# Fitting an antibody to a TonB C-terminal domain

One leucine, on a strand of this TonB C-terminal domain-containing protein, meets both chains of the starting antibody Fv. Around it lies a site made mostly of strands, with helices and loops contributing. Every structure and binding effect here comes from computation rather than experiment.

Target: MPTEGGDELLSYKEIVFGLLERAKQYPQSARERGAHGSAVVSFTLNDAGDLTNVSLLQSSGETDLDIESLALVSRAAPFPRPPLGAQRSFAAEITFGLERND

Starting antibody: VH: EVQLLESGGGVVQPGGSLRLSCAASGFGFDFLISNWVRQAPGRGLEWVSAIWETGGSTYYADSVKGRFTISRDNSKNTLYLQMNSLRAEDTAVYYCAKEDEIDSGDDGSIVIAYWGQGTLVTVSS VL: DIVMTQSPLSLPVTPGEPASISCRSSQSLVNLIGKNQLDWYLQKPGQSPQLLIYLASNRASGVPDRFSGSGSGTDFTLKISRVEAEDVGVYYCMQSLQLPYTFGQGTRLEIK

A model of the two together, with the target as the first chain:
């Protein structure tokens, strides 16, 4: 179990969202078209951290970005085993931008 | 154990406004998706709006976009639907419908597990 | 929007006999991980809807095992092996694959 200074651990939700961010890939087809947008995906994990349900809650307006938004959740699975009582269902906004560096 | 109670329905003229409330007891809201679902007299169910705990993102059926606003107050465990510019076709029983996690195994999912008793909105000239 | 079509819309049944309700979607309800995101609800007279079946075939807690759901893709069925008086009401299928959630028109089950 990781620690930071002894007082606070990353929440399970923060771990899950960090894994999603690391798995994000801008589809080459979308990049070549200059396509951008955001999709919202909901998903549920079982008590072992496996993906068991996924829905597209809001389309990005681009089919390949929507497909990638769903695929990245699948690619990030299996997630670490949820601690007892941890939230296992999430809604994630997946944003694909063309030229932003911050 | 989990109870949802809608209120705020009534009779209103076209163009009028109403605010519906749904009081919840027996659970917290940070992990739930809350919905409004309506049923016109003698008709079927129609999804109206939803709100998610993460960032409070809101979603609306096309028939109500721009006229209805969903919101919630977690300190009061209360979900709201502000309905403006009401039309005759908005006449319905409005249900508060809350999603919860179901099954911790391979069929884990979010489902609409809890429904309130409904509150009647009548839009009549 | 995904259109959900139920048949029959009216289903008179003799007590003790089986009943079958069909639900068809305008597009596949299979999600990325192979699950059918189709739920069934019952609205008894004067009551709000209650969940019966989730992910096409799983019974919700407290639902008698005479209720069963089956189907995949675009075609789904709810069966009641022996109809009882308390099963009277309107049955709805609903897709949860994407917003807006959409319901079938409802099937009114009545005792003959």
């Amino acid at each position: 179990m990781p620690t930071e200074g002894g007082d606070e651990l990353l929440s399970y939700k923060e771990i899950v969202f960090g894994l999603l961010e690391r798995a994000k890939q801008y589809p080459q087809s979308a990049r070549e078209r200059g396509a951008h947008g955001s999709a919202v995906v909901s998903f549920t994990l079982n008590d072992a951290g496996d993906l068991t349900n996924v829905s597209l809650l809001q389309s990005s307006g681009e089919t390949d970005l929507d497909i990638e938004s769903l695929a990245l959740v699948s690619r990030a699975a299996p997630f670490p085993r949820p601690p007892l009582g941890a939230q296992r269902s999430f809604a994630a906004e997946i944003t694909f931008g063309l030229e932003r560096n911050d | 154990e989990v109870q949802l109670l809608e209120s705020g329905g009534g009779v209103v003229q076209p163009g009028g406004s109403l605010r519906l409330s749904c009081a919840a007891s027996g659970f917290g809201f940070d992990f739930l998706i809350s919905n409004w679902v309506r049923q016109a007299p003698g008709r079927g169910l129609e999804w109206v709006s939803a709100i998610w705990e993460t960032g409070g993102s809101t979603y609306y059926a096309d028939s109500v976009k721009g006229r209805f606003t969903i919101s919630r107050d977690n300190s009061k465990n209360t979900l709201y639907l502000q309905m403006n510019s009401l039309r005759a076709e908005d006449t319905a029983v409005y249900y508060c419908a809350k999603e919860d996690e179901i099954d911790s195994g391979d069929d884990g999912s979010i489902v609409i597990a809890y429904w309130g008793q409904g509150t009647l909105v009548t839009v009549s000239s | 929007d995904i259109v959900m079509t139920q048949s029959p819309l009216s289903l008179p049944v003799t007590p003790g006999e089986p009943a079958s309700i069909s639900c068809r979607s305008s597009q596949s309800l299979v999600n990325l991980i192979g699950k059918n995101q189709l739920d069934w609800y019952l609205q008894k007279p004067g009551q709000s809807p209650q969940l019966l079946i989730y992910l096409a075939s799983n019974r919700a807690s407290g639902v008698p095992d005479r209720f069963s759901g089956s189907g995949s893709g675009t075609d789904f069925t709810l069966k009641i092996s022996r109809v009882e008086a308390e099963d009277v009401g309107v049955y709805y299928c609903m897709q949860s694959l994407q917003l807006p959630y959409t319901f079938g028109q409802g099937t009114r089950l009545e005792i003959k």

H: and L: mark heavy- and light-chain residues, numbered sequentially along each chain, and unprefixed residues are the target's. Each design is compared with its parent, the best design so far.

## Serine in place of H:Asp106, histidine in place of L:Gln37

Q: Is this design predicted to bind more tightly or more loosely than the parent?

A: Far more loosely. In the parent, H:Asp106 in CDR-H3 hydrogen-bonds to Asn46, and L:Gln37 in CDR-L1 to Ser55. A shorter serine and a rigid ring may miss those partners, but the mutant cannot be placed reliably on the target.

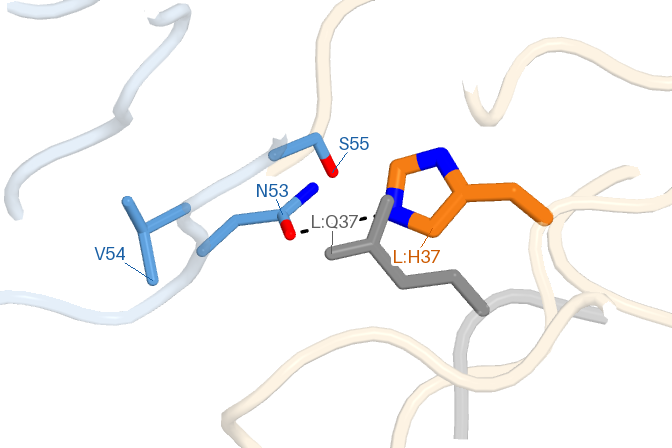
Histidine in place of L:Gln37 near Asn53 and Ser55, with the old side chain gray, the new one orange and the target blue. Dashes in these pictures mark polar contacts in a single prediction; the text follows the consensus of the predictions, so the two can differ.

## Glutamine in place of H:Ser104, tyrosine in place of L:Leu97

Q: What is the net effect on modelled binding?

A: A large loss. The original residues pair backbone to backbone with Asp47 and Leu56, respectively. Bulkier side chains might disrupt these close approaches by CDR-H3 and CDR-L3, though no dependable structure emerges to show it.

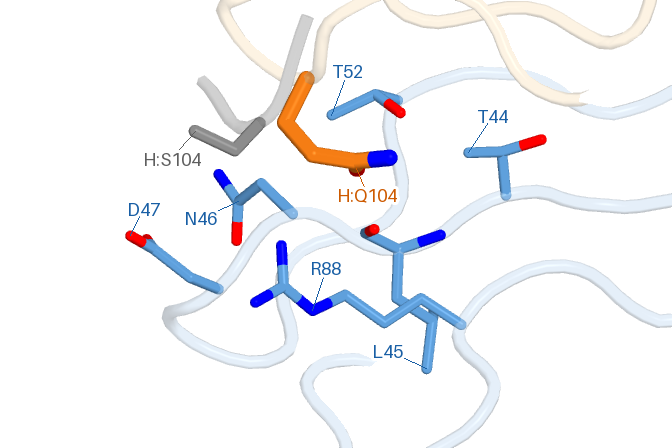
Glutamine in place of H:Ser104, with Asn46 and Asp47.

## Aspartate in place of both H:Glu101 and H:Ser109

Q: Do these mutations enhance predicted affinity, reduce it or leave it alone?

A: They reduce it sharply. H:Glu101 forms a salt bridge with Arg88 and hydrogen-bonds to Ser89, while H:Ser109 bonds to Asn53. The new contacts are uncertain, but aspartate shortens the first side chain and charges the second, and either could hurt.

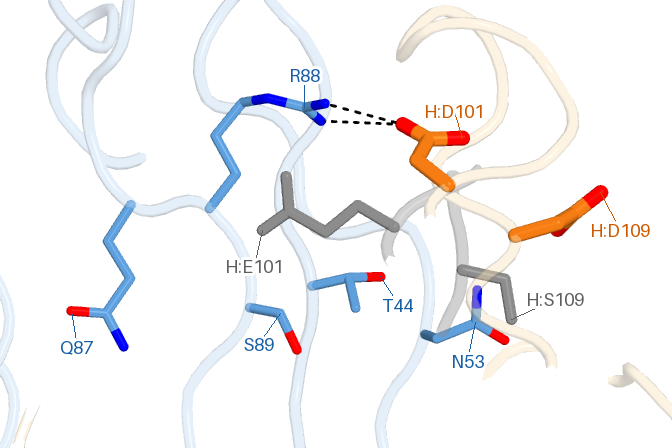
Aspartate in place of H:Glu101 and H:Ser109, with Asn53, Arg88 and Ser89.

## Arginine in place of H:Gly108, tryptophan in place of L:Leu32

Q: Should we expect a tighter or a looser hold?

A: A much looser one is predicted. The glycine backbone bonds to Thr52, and the leucine rests against Leu70 on a helix. Both replacements are considerably larger and may not fit; their positions remain unresolved.

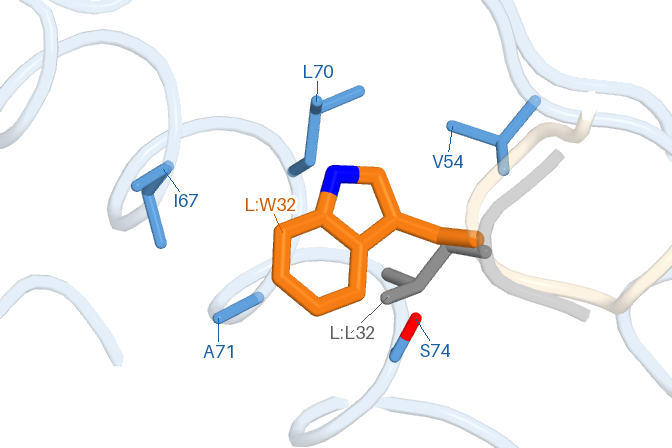
Tryptophan in place of L:Leu32, with Val54 and Leu70.

## Serine in place of H:Gly105, phenylalanine in place of L:Ile33

Q: How does computed binding change overall?

A: It falls steeply. H:Gly105 only grazes Asn46 and Thr52, whereas L:Ile33 lies against Leu51, Thr52 and Asn53. Lost loop flexibility or an awkward aromatic ring could be responsible, but there is no trustworthy complex to inspect.

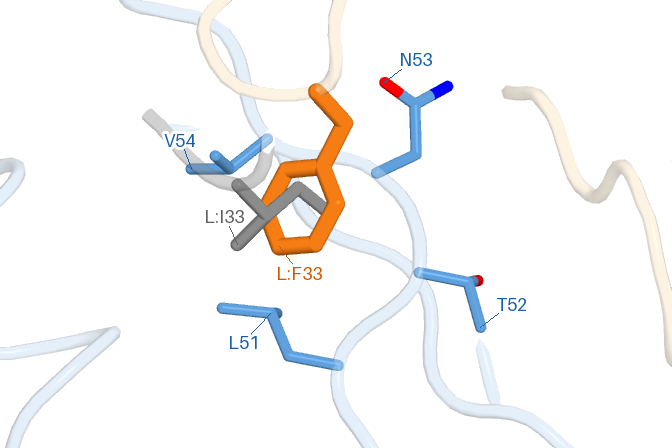
Phenylalanine in place of L:Ile33, with Leu51, Thr52 and Asn53.

## Tyrosine in place of H:Phe31, threonine in place of H:Gly105

Q: Is this pair predicted to be affinity-enhancing, affinity-reducing or neutral?

A: Strongly affinity-reducing, with no clear binding arrangement. H:Phe31 in CDR-H1 has no consistent target contact and the glycine hardly any, so contacts do not explain the result.

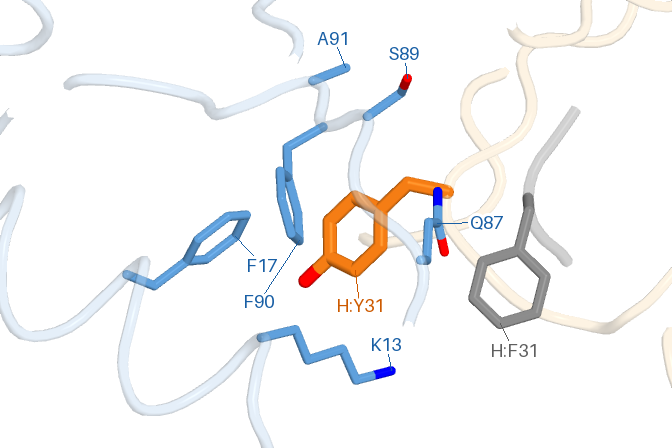
Tyrosine in place of H:Phe31, with Lys13, Phe17 and Phe90.

## Leucine in place of H:Gly105, lysine in place of L:Gln37

Q: Does the modelled grip tighten or loosen?

A: It loosens greatly, and the antibody's placement is again uncertain. Lysine puts a charge where a neutral amide bonds to Ser55. Serine, threonine and leucine at H:105 all accompany large losses, suggesting that the loop needs glycine, although each comes with another mutation.

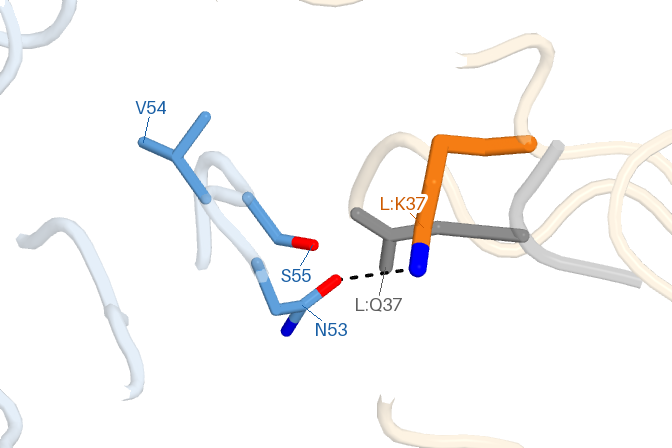
Lysine in place of L:Gln37, with Asn53 and Ser55.

## Phenylalanine in place of H:Trp52, methionine in place of L:Ile33

Q: What is the net result for predicted binding?

A: A gain, and this design becomes the parent. The smaller ring in CDR-H2 keeps Leu57 and Ala91 and adds Val40. Methionine trades Leu51 for Val54, its flexible chain perhaps following the strand more easily.

Elsewhere, CDR-L1 gains hydrogen bonds to the backbone of Thr52 and Val54, while CDR-H3 loses bonds to Asp47, Thr52 and Asn53. Neither mutation can be credited alone.

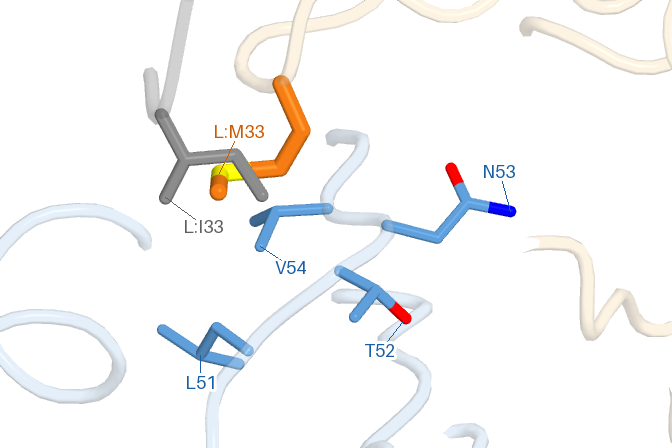
Methionine in place of L:Ile33, with Thr52, Asn53 and Val54.

## Arginine in place of H:Ser57, aspartate in place of L:Ser96

Q: Does computed affinity rise, fall or hold?

A: It roughly holds, so the parent stays. Arginine in CDR-H2 turns a hydrogen bond with Glu93 into a salt bridge, but H:Glu101 loses its packing against Gln87. Aspartate, like the serine before it, merely brushes Leu57.

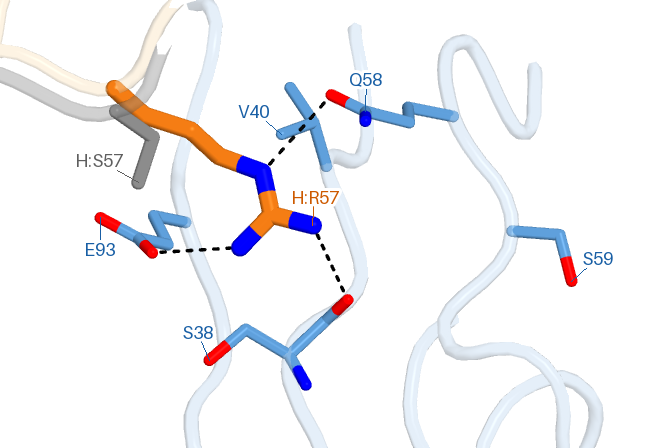
Arginine in place of H:Ser57, with Ser38 and Glu93.

## Arginine in place of H:Ser57, serine in place of L:Asn31

Q: Is binding expected to be tighter or looser than the parent's?

A: Tighter, and both mutations carry forward. Arginine again pairs with Glu93 and now also bonds to Ser38. L:Ser31 keeps the asparagine's bond to Asn53 but gives up Val54, and L:Lys35 settles against Asn53. Since arginine brings no net gain in the previous design, the smaller CDR-L1 residue may matter, alone or in combination.

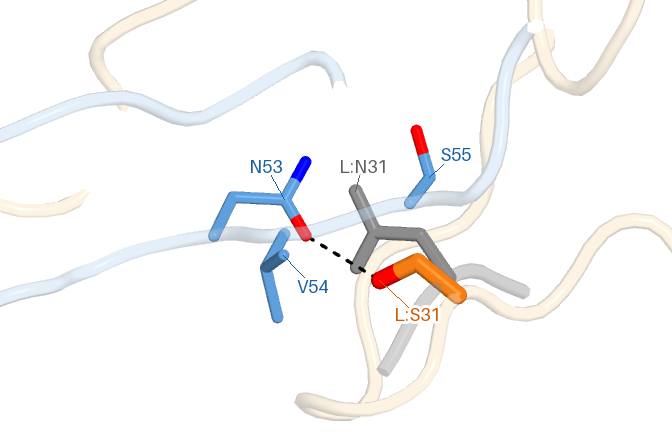
Serine in place of L:Asn31, with Asn53 and Val54.

## Glutamine in place of H:Ile110, valine in place of L:Ser31

Q: On balance, what happens to modelled binding?

A: It suffers a large loss. Glutamine stays against Ser89 and adds a bond to Ser42, but H:Glu101 loses its bond to the Ser89 side chain. Valine touches Ser55 and lacks the hydroxyl that bonds to Asn53. Reversing the polarity of either position could be costly.

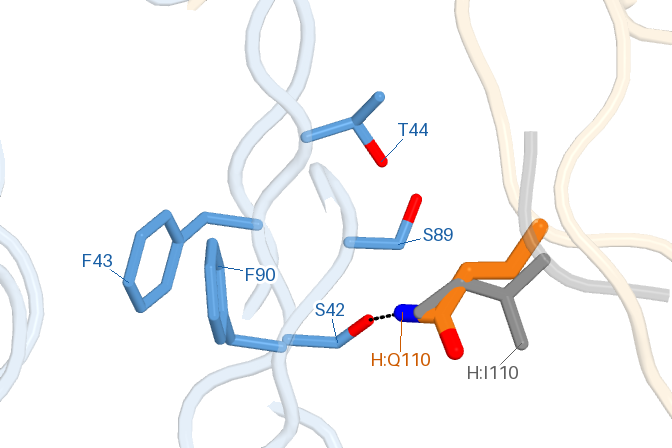
Glutamine in place of H:Ile110, with Ser42, Ser89 and Phe90.

## Histidine in place of H:Arg57, glutamine in place of L:Leu99

Q: Would the prediction class these as enhancing, reducing or neutral?

A: Affinity-reducing. Histidine exchanges the salt bridge and Ser38 bond for hydrogen bonds to Gln58 and Glu93. Glutamine in CDR-L3 retains the Leu57 contacts and also bonds to Gln58. These new bonds may not repay the loss of a hydrophobic partner for Leu57.

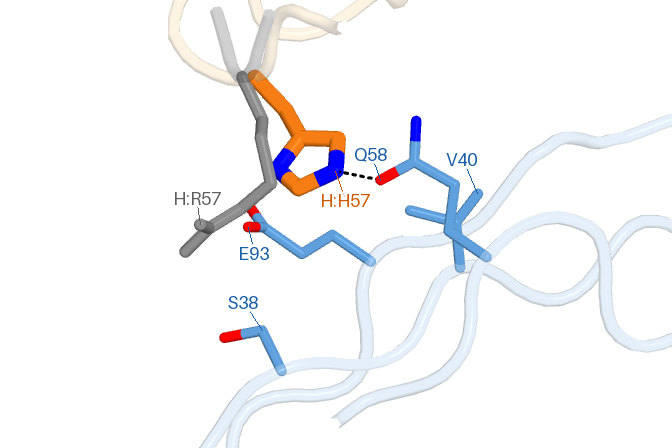
Histidine in place of H:Arg57, with Val40, Gln58 and Glu93.

## Isoleucine in place of H:Leu32, leucine in place of H:Phe52

Q: What is the overall effect on computed binding?

A: A net gain, making this the new parent. Isoleucine in CDR-H1 keeps Ser89 and swaps Phe90 for Gln87 and Ala91. Leucine keeps Val40 but releases Leu57. The salt bridge to Lys13 passes from H:Glu53 to H:Asp30, so the benefit may come from both loops reseating.

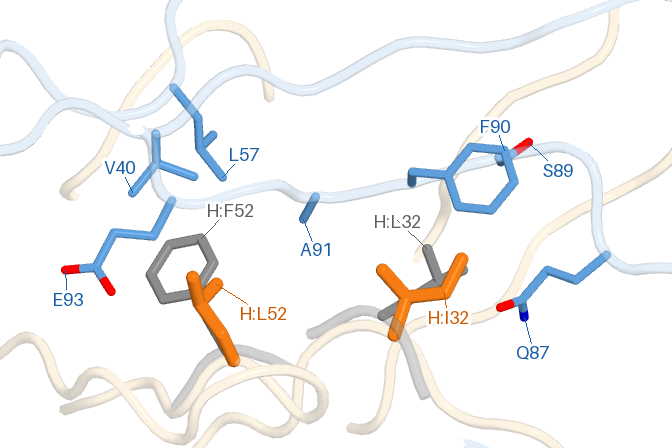
Isoleucine in place of H:Leu32 and leucine in place of H:Phe52, with Val40, Gln87, Ser89 and Ala91.

## Tryptophan in place of L:Gln98, methionine in place of L:Tyr101

Q: Is the predicted complex tighter or looser?

A: Much looser. Tryptophan reaches Ser59, where glutamine only skims Leu56 and Leu57. Methionine loses the tyrosine's packing against Leu57, which may matter especially now that H:Leu52 does not cover it.

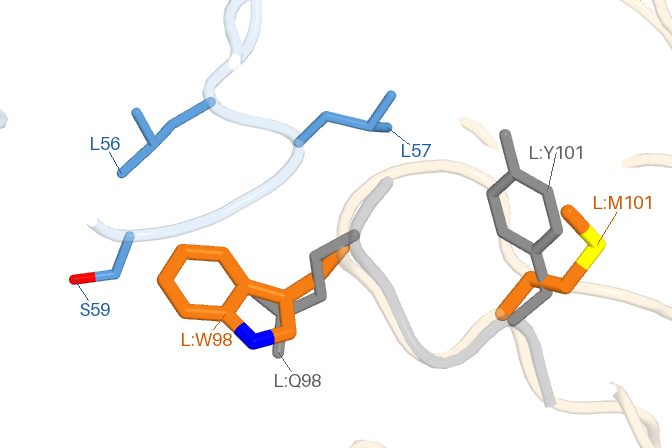
Tryptophan in place of L:Gln98 and methionine in place of L:Tyr101, with Leu57 and Ser59.

## Serine in place of both H:Thr54 and H:Arg57

Q: Where does this leave expected binding?

A: About where it was, and the parent is kept. H:Ser54 still touches Phe17 but drops the bond to Lys13. Glu93 loses its salt bridge, yet hydrogen bonds from H:Ser57 and H:Tyr59 may compensate.

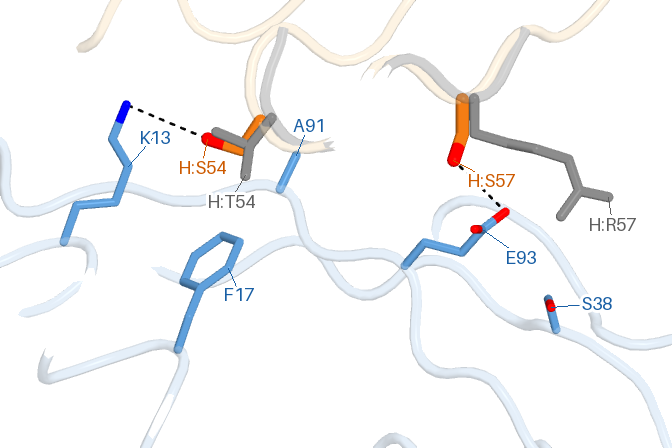
Serine in place of H:Thr54 and H:Arg57, with Lys13, Phe17 and Glu93.

## Isoleucine in place of H:Arg57, tyrosine in place of H:Asp103

Q: Is modelled affinity enhanced, reduced or unchanged?

A: Essentially unchanged, so neither mutation is kept. The salt bridges to Glu93 and Arg88 disappear, but the new side chains lie against those same residues. Tyrosine also bonds to Ser89 and the backbone of Leu45 and Arg88, plausibly offsetting the loss.

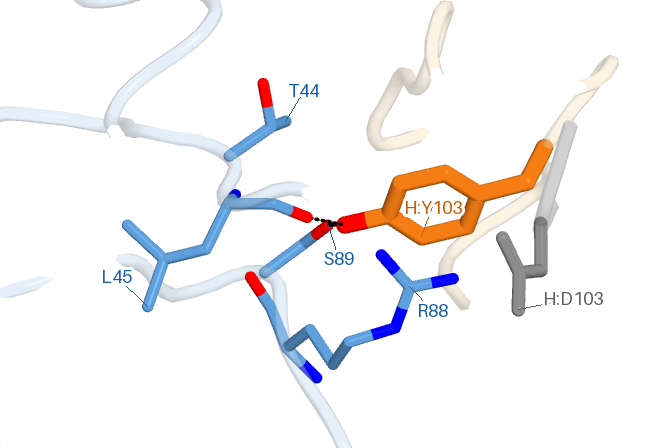
Tyrosine in place of H:Asp103, with Leu45, Arg88 and Ser89.

## What this target wants

The best design carries H:Ile32, H:Leu52, H:Arg57, L:Ser31 and L:Met33. Its interface is confidently modelled, and it is predicted to bind far better than the start.

Final antibody: VH: EVQLLESGGGVVQPGGSLRLSCAASGFGFDFIISNWVRQAPGRGLEWVSAILETGGRTYYADSVKGRFTISRDNSKNTLYLQMNSLRAEDTAVYYCAKEDEIDSGDDGSIVIAYWGQGTLVTVSS VL: DIVMTQSPLSLPVTPGEPASISCRSSQSLVSLMGKNQLDWYLQKPGQSPQLLIYLASNRASGVPDRFSGSGSGTDFTLKISRVEAEDVGVYYCMQSLQLPYTFGQGTRLEIK

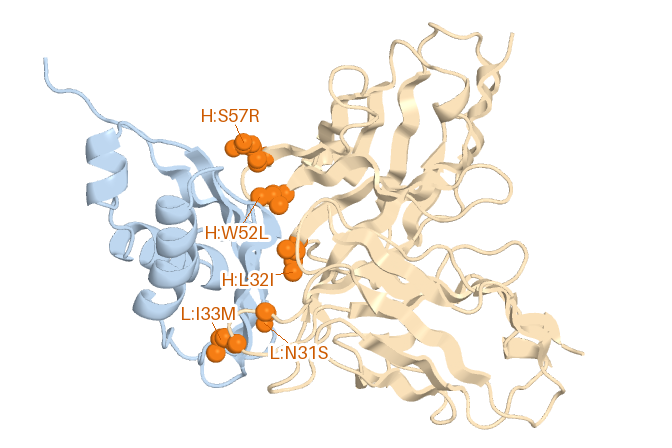
The final complex, with the target pale blue, the antibody pale orange and side chains that differ from the start as orange spheres.

The predictions favor moderately sized hydrophobic side chains along the strands: H:Ile32 against Ala91, H:Leu52 against Val40, and L:Leu32 and L:Met33 against Val54. They also favor covering Leu57 with L:Leu99 and the ring of L:Tyr101, and Ser89 and Phe90 with H:Ile110.

Among polar contacts, they favor the long reach of H:Glu101 to Ser89, H:Asp106 beside Asn46, and neutral partners for Asn53 in L:Ser31 and L:Gln37. The salt bridges from H:57 and H:103 appear replaceable.

Because the mutations come in pairs, these preferences are inferences. Within that limit, the predictions favor keeping the CDR-H3 glycines, avoiding large aromatics at L:32 and L:33, and not trading hydrophobic side chains for extra hydrogen bonds.